# Minibinder variants against a Spirochaetia anti-sigma factor antagonist

Target sequence: MEISHRKSGETNIVSLSGSLDIYTSIDLKTFFENSIHKDNKNVVVNLEKLNYIDSSGIGMLIKQLNYVQDLNGSFFIANMKPAIEKVFKVAGLTSYFKTISPSEFSSNYP

Starting binder sequence: SLTIKEDKQFLLALAIFQFLERKYGGGIDFEAILARIEASNEGELNAYFEEVEKLMNPDEAEEFKEKVKFIRSL

This is the structural model for those sequences.
Amino acid sequence: MEISHRKSGETNIVSLSGSLDIYTSIDLKTFFENSIHKDNKNVVVNLEKLNYIDSSGIGMLIKQLNYVQDLNGSFFIANMKPAIEKVFKVAGLTSYFKTISPSEFSSNYP
Amino acid sequence: SLTIKEDKQFLLALAIFQFLERKYGGGIDFEAILARIEASNEGELNAYFEEVEKLMNPDEAEEFKEKVKFIRSL
């Protein structure tokens, strides 16, 4: 899994590419620990290039959501492919994550 | 947001659900899986995991066991 990072204003845009699962969850955890702190705590996770996620990967996303919330930061998910969105909906997990539409993402985080 | 315990129950149910959906091509009731997990003590839950593992080949079963261990450690 590849993680790319850019800032848009005071928001960290974190783009995930490939698969998020038990084997790649450590990469996500390490990135957040090293790059997301109290003074740059706002995050949008861009899933445009994510092709696979499972329960382990969602679990790690929830851990990072909680980490950001403990910093009083914001955490949004953007650009889920339909197959990824289905995984979230099946488990009833859409209530845990705030989402941004593709048009809002493009407008707010050029 | 839900407590970490409730998150783990949802994640375990999702692990079982994703396997069964892949194996049977659909028709799997996620809420029934979740309800069974929620109603189970640790012994009953371990028995349930073993029941699901019997539907798996050795590689799938090993991966499933690792996912359960990972989720429980979150």

The target was an anti-sigma factor antagonist from Spirochaetia, and the binder was a helical miniprotein of 74 residues. The site centred on the target helix bearing Ser55, Ser56, Ile58 and Gly59, with Asp54 just before it. On one side lay target Val87, Val90, Ala91, Leu93 and Tyr96, met mainly by binder helices 1 and 2. On the other lay the target loop bearing Ile22 and Tyr23, met by binder helix 4.

All structures and binding effects described here, however plausible, were computed rather than measured. Each step made one replacement in the working design, meaning the best variant up to that point, and was judged against it.

## Helix 1 and the target helices

Gln18Arg, in binder helix 1, was predicted to be damaging. The glutamine had rested against target Asp54 and hydrogen-bonded to the backbone of target Ser55. An arginine might seem a natural partner for that aspartate, but the variant could not be placed reliably on the target, so no new contacts could be assigned. A long, positively charged side chain may have been hard to accommodate there. Gln18 stayed.

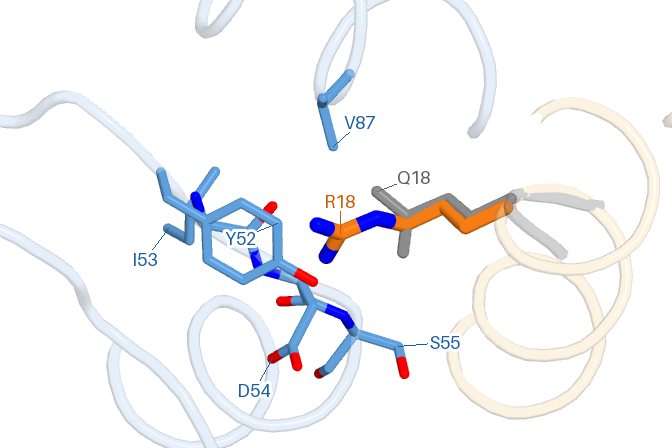
Gln18Arg is laid onto the earlier design's pose near target Asp54 and Ser55, with the old side chain in gray, the new one in orange and target residues in blue. Here and below, any dashes link polar atoms that lie close in one sampled model; the text counts only contacts that most of the models share.

Asp7Val, nearer the start of the same helix, increased predicted affinity greatly. The aspartate had lain against target Ile62 and Tyr96, with a hydrogen bond to the tyrosine, whereas valine sat against target Leu93 and Tyr96. Binder Phe10 and Leu11 also reached Leu93, although Leu11 left target Gly59, and binder Glu63 gained a hydrogen bond to target Tyr23. Burying a carboxylate among nonpolar groups is costly, and removing that cost probably outweighed the lost bond to Tyr96. This variant became the working design.

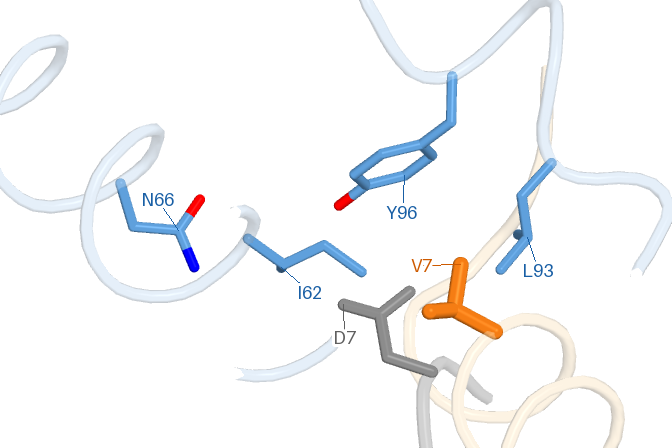
Asp7Val is shown with target Ile62, Leu93 and Tyr96.

## Helix 4 and the Ile22 loop

Glu66Leu, in binder helix 4, was predicted to be advantageous. Glutamate had only grazed target Ile22, while leucine packed against it. The gain came even though binder Val7 lost contact with target Leu93 and binder Glu63 lost its hydrogen bond to target Tyr23. Better cover for the isoleucine, removal of a negative charge, or both may have been responsible. Leu66 was carried forward.

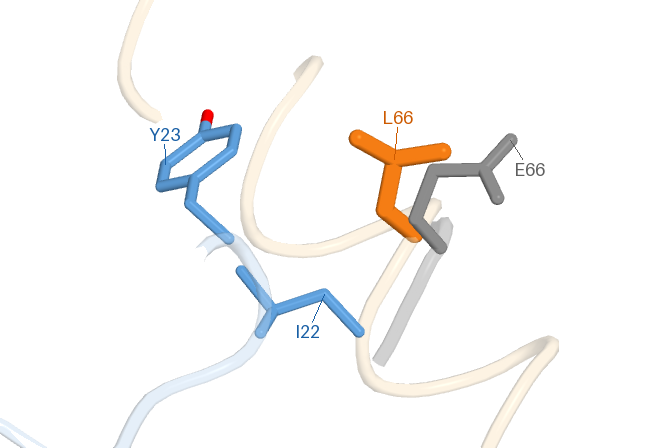
Glu66Leu is shown beside target Ile22 and Tyr23.

## The binding face of helix 1, and helix 3

Leu11Phe, in the middle of helix 1, made predicted binding much weaker. Leucine had fitted among target Ser55, Ile58 and Leu93, and with phenylalanine no dependable binding arrangement emerged. The rigid ring was probably too bulky for that space, despite being hydrophobic. The working design kept Leu11.

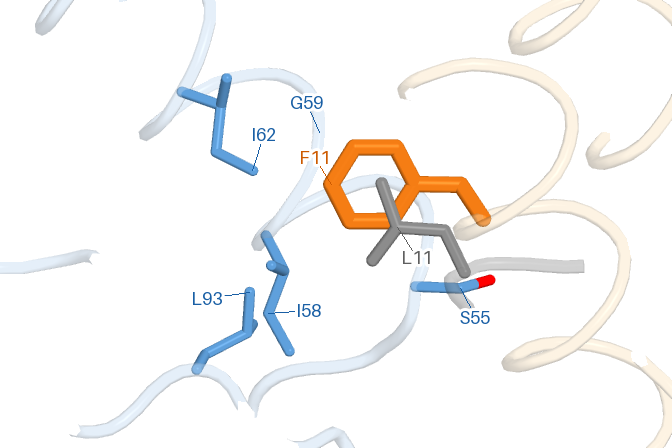
Leu11Phe is shown among target Ser55, Ile58, Gly59 and Leu93.

Leu55Glu, in binder helix 3, left predicted affinity about the same. Neither side chain made a lasting contact with the target, which probably explained why the added charge mattered so little. The replacement was not kept.

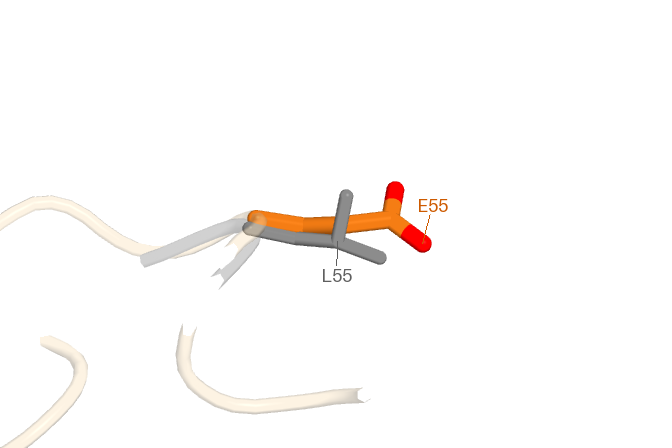
Leu55Glu is shown with no target residue near enough to draw.

Val7Trp was expected to give a weaker binder. In the working design, valine touched target Tyr96, and tryptophan extended this to target Ile62 and Leu93. Across the interface, however, binder Phe70 came away from target Gly59. The large indole may have won its local contacts by disturbing how the rest of the binder sat. Val7 was retained.

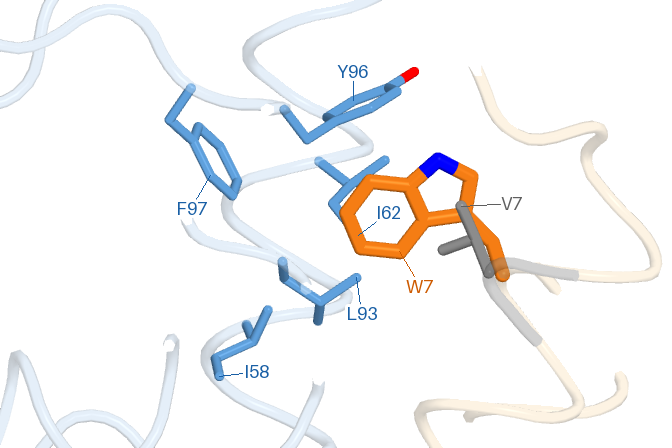
Val7Trp is shown with target Ile62, Leu93 and Tyr96.

Leu11Arg was predicted to be severely damaging. Leucine's packing against target Ser55, Ile58 and Leu93 gave way to a complex too uncertain to interpret. A likely reason was that arginine brought both extra length and a charge into a confined, largely nonpolar space. The variant was set aside.

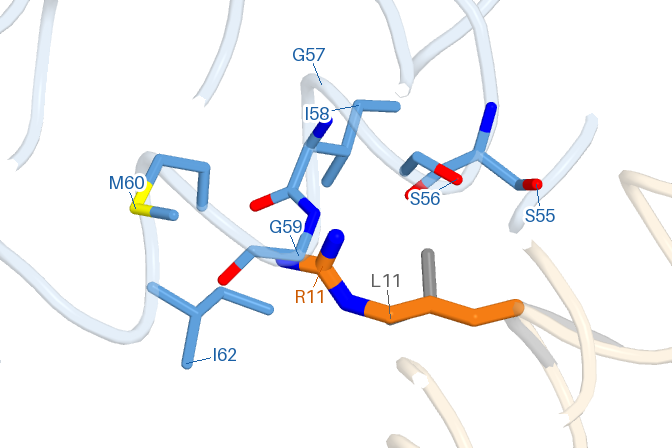
Leu11Arg is laid onto the earlier design's pose beside target Ser55, Ile58, Gly59 and Ile62.

Phe10Arg, one position earlier in helix 1, made predicted binding stronger. Phenylalanine had leaned on target Leu93. Arginine preserved that contact and added a hydrogen bond to the backbone of target Ala91. Binder Val7 also regained Leu93, while binder Leu2 lost target Tyr96. Arginine plausibly suited this spot because its aliphatic stem could cover the leucine while its polar tip reached a backbone carbonyl. Arg10 joined the working design.

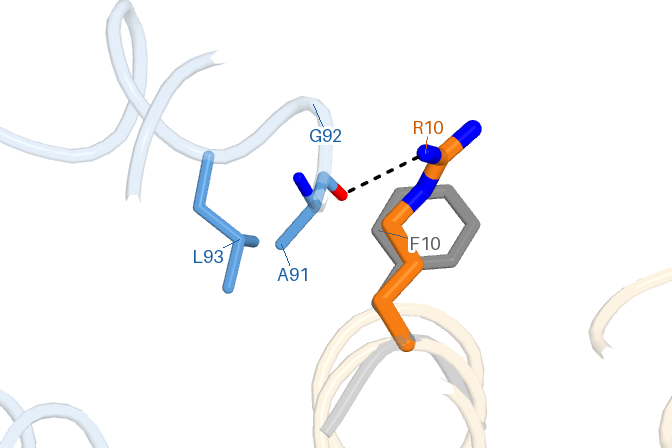
Phe10Arg is shown with target Ala91, Gly92 and Leu93.

Gly43Ser, in helix 3, was predicted to be neutral. Serine restricts the backbone more than glycine does, but neither residue consistently engaged the target. Gly43 remained.

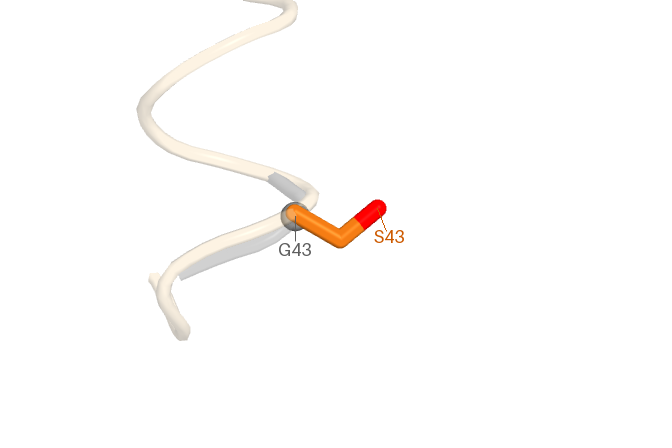
Gly43Ser is shown without target residues, as none lies close by.

## Around target Asp54, Ile22 and Val90

Gln18Tyr was predicted to be tolerated, without a gain. In the working design, glutamine hydrogen-bonded to the backbone of target Ile53 and Ser55 and lay against Asp54. Tyrosine exchanged these contacts for packing on target Val87, and binder Leu14 shifted from Val87 to target Val90. Either the new packing made up for the hydrogen bonds, or they had contributed little overall. Tyrosine was not adopted.

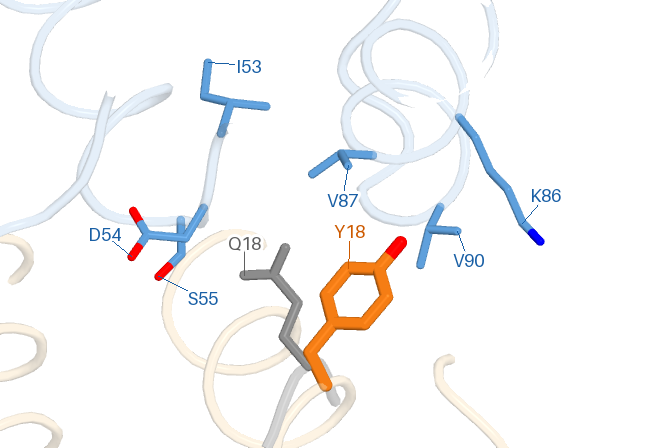
Gln18Tyr is shown with target Ile53, Asp54, Ser55 and Val87.

Lys67Ala, in helix 4, made no appreciable difference to predicted binding. Lysine had formed a salt bridge with target Asp54 and touched Ile22, whereas alanine merely brushed target Ile22 and Ser56. The backbone of binder Leu11 gained a hydrogen bond to target Ser55, and binder Leu66 moved from target Ile22 to Tyr23. The salt bridge thus appeared dispensable, as ion pairs often are when water competes for them. The working design was unchanged.

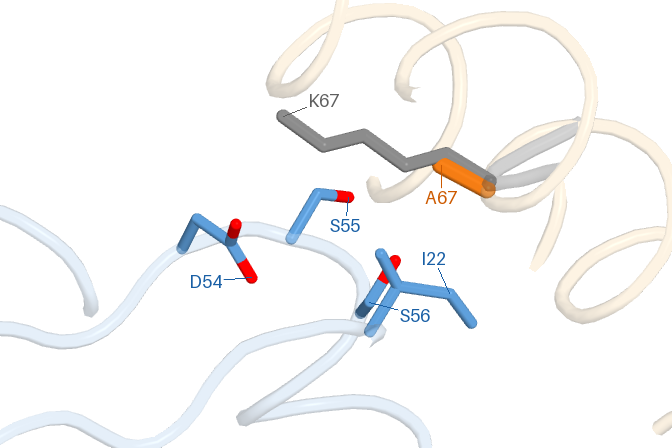
Lys67Ala is shown with target Ile22, Asp54 and Ser56.

With Leu66Arg, predicted affinity held about level. Arginine maintained leucine's contact with target Ile22 and also reached Tyr23, and binder Glu63 no longer sat close to the like charge of target Asp54. Leucine and arginine both offer aliphatic surface and lack the original glutamate's negative charge, which may be why they served equally well. Leu66 stayed.

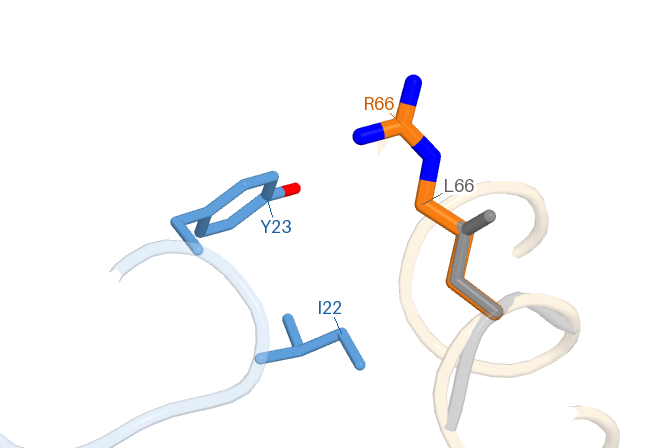
Leu66Arg is shown beside target Ile22 and Tyr23.

Phe30Tyr, in helix 2, was expected to give a binder of similar strength. Both rings covered target Val90 and Ala91, though binder Val7 lost target Leu93 in the variant. The added hydroxyl found no hydrogen-bond partner on the target, suggesting that the ring did the work. Phe30 was kept.

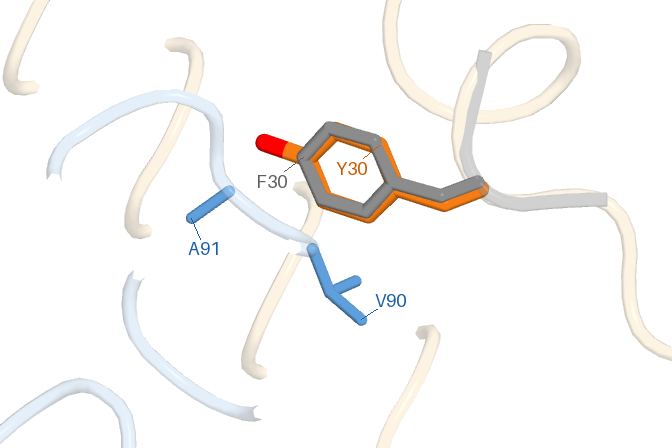
Phe30Tyr is shown with target Val90 and Ala91.

## Around target Ser55 and Ala91

Gln18Leu left predicted binding essentially unchanged. Leucine still rested on target Asp54 but could not reproduce glutamine's hydrogen bonds to the backbone of target Ile53 and Ser55. This supported the view that those bonds brought little net benefit. The replacement was not carried forward.

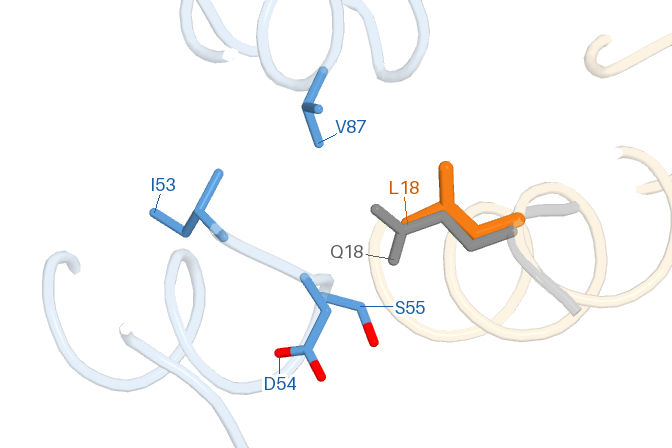
Gln18Leu is shown with target Ile53, Asp54 and Ser55.

Leu11Gly decreased predicted affinity. Glycine gave up the packing against target Ile58 and Leu93 and scarcely reached Ser55. New contacts from binder Phe70 to target Lys63 and from binder Ile71 to target Ser55 did not offset the loss. Glycine probably left a cavity and may have loosened the helix, though the predicted penalty was smaller than with phenylalanine or arginine. Leu11 remained in place.

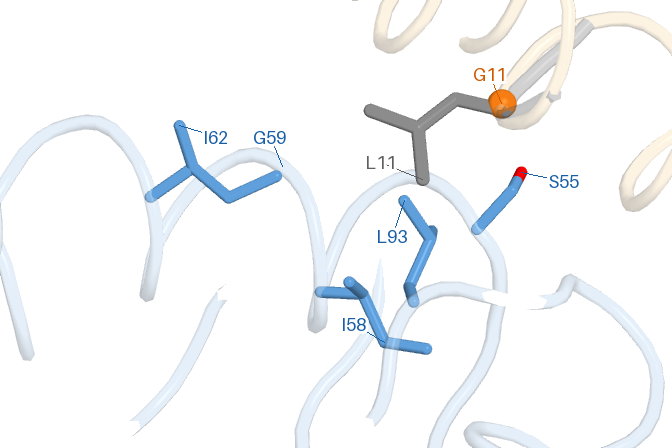
Leu11Gly is shown among target Ser55, Ile58 and Leu93.

Gln18Met was predicted to be tolerated, with no clear change. Methionine lay against target Tyr52 and Asp54, without glutamine's hydrogen bonds to the target backbone. Several uncharged side chains of different shapes had now performed alike here, which pointed to charge more than size as arginine's likely problem. Gln18 was retained.

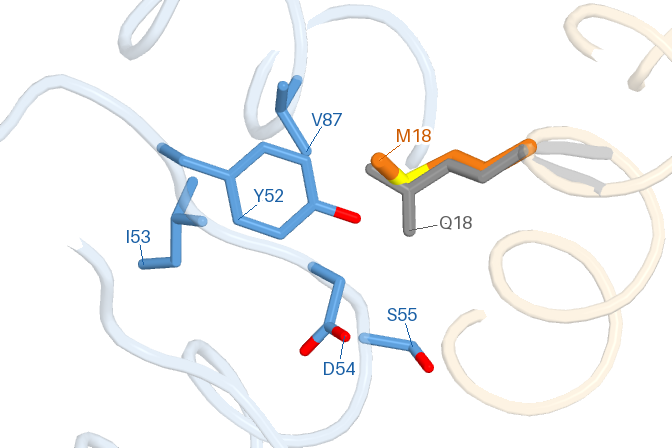
Gln18Met is shown with target Tyr52, Ile53, Asp54 and Ser55.

Phe30Trp gave about the same predicted affinity as the working design. Like phenylalanine, tryptophan covered target Val90 and Ala91, and it added a hydrogen bond to the Val90 backbone. Binder Leu14 meanwhile lost contact with Ala91, so gain and loss may have cancelled. Tryptophan was not adopted.

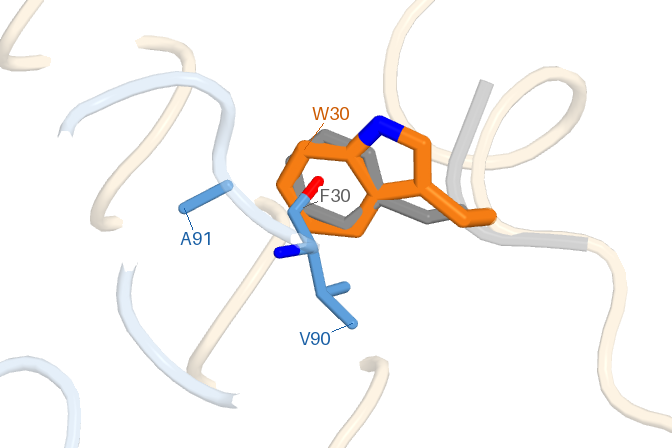
Phe30Trp is shown with target Val90 and Ala91.

Ile71Tyr, in helix 4, made predicted binding weaker. Isoleucine had only skimmed target Ser55. Tyrosine pressed against target Ser55 and Ser56 and hydrogen-bonded to their side chains and backbone, while target Gly59 gained contact with binder Leu11 and lost it with binder Leu74. These richer contacts did not explain the decline, although crowding by the ring was one possibility. Ile71 stayed.

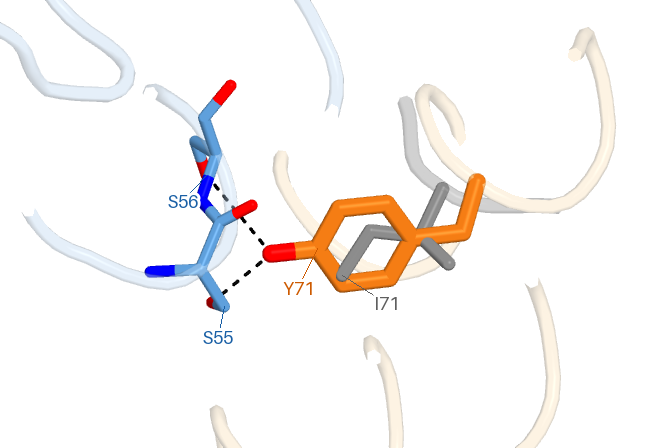
Ile71Tyr is shown beside target Ser55 and Ser56.

## The whole interface

The best design of the series carried Asp7Val, Phe10Arg and Glu66Leu. Its interface was modelled with confidence, and its predicted binding was much stronger than that of the starting design.

Final binder sequence: SLTIKEVKQRLLALAIFQFLERKYGGGIDFEAILARIEASNEGELNAYFEEVEKLMNPDEAEEFKLKVKFIRSL

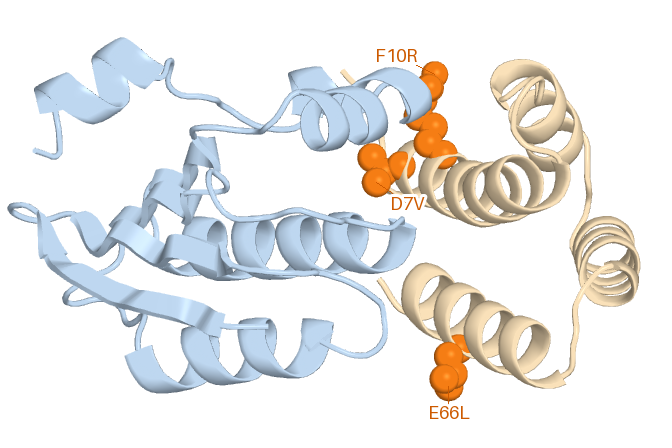
The final complex is shown with the target in pale blue, the binder in pale orange and the side chains that differ from the start as orange spheres.

The predictions favored a binder whose helix 1 laid modestly sized nonpolar side chains against the target's hydrophobic patch. Leucine was preferred at binder position 11, against target Ser55, Ile58 and Leu93, and valine at position 7, against target Leu93 and Tyr96. At position 10 they favored arginine, which combined packing with a hydrogen bond to the target backbone. On helix 4, leucine or arginine at position 66 suited target Ile22.

Binder position 30 accepted each aromatic ring tried, position 18 accepted varied uncharged residues, and position 67 did not need its salt bridge. Binder Leu14, Phe17, Phe70 and Leu74 supplied further nonpolar contacts but were never varied.

The predictions disfavored aspartate or tryptophan at binder position 7, phenylalanine, arginine or glycine at 11, arginine at 18, glutamate at 66 and tyrosine at 71. Overall, they favored side chains whose size and charge matched their surroundings, and added contacts alone were a poor guide to predicted affinity.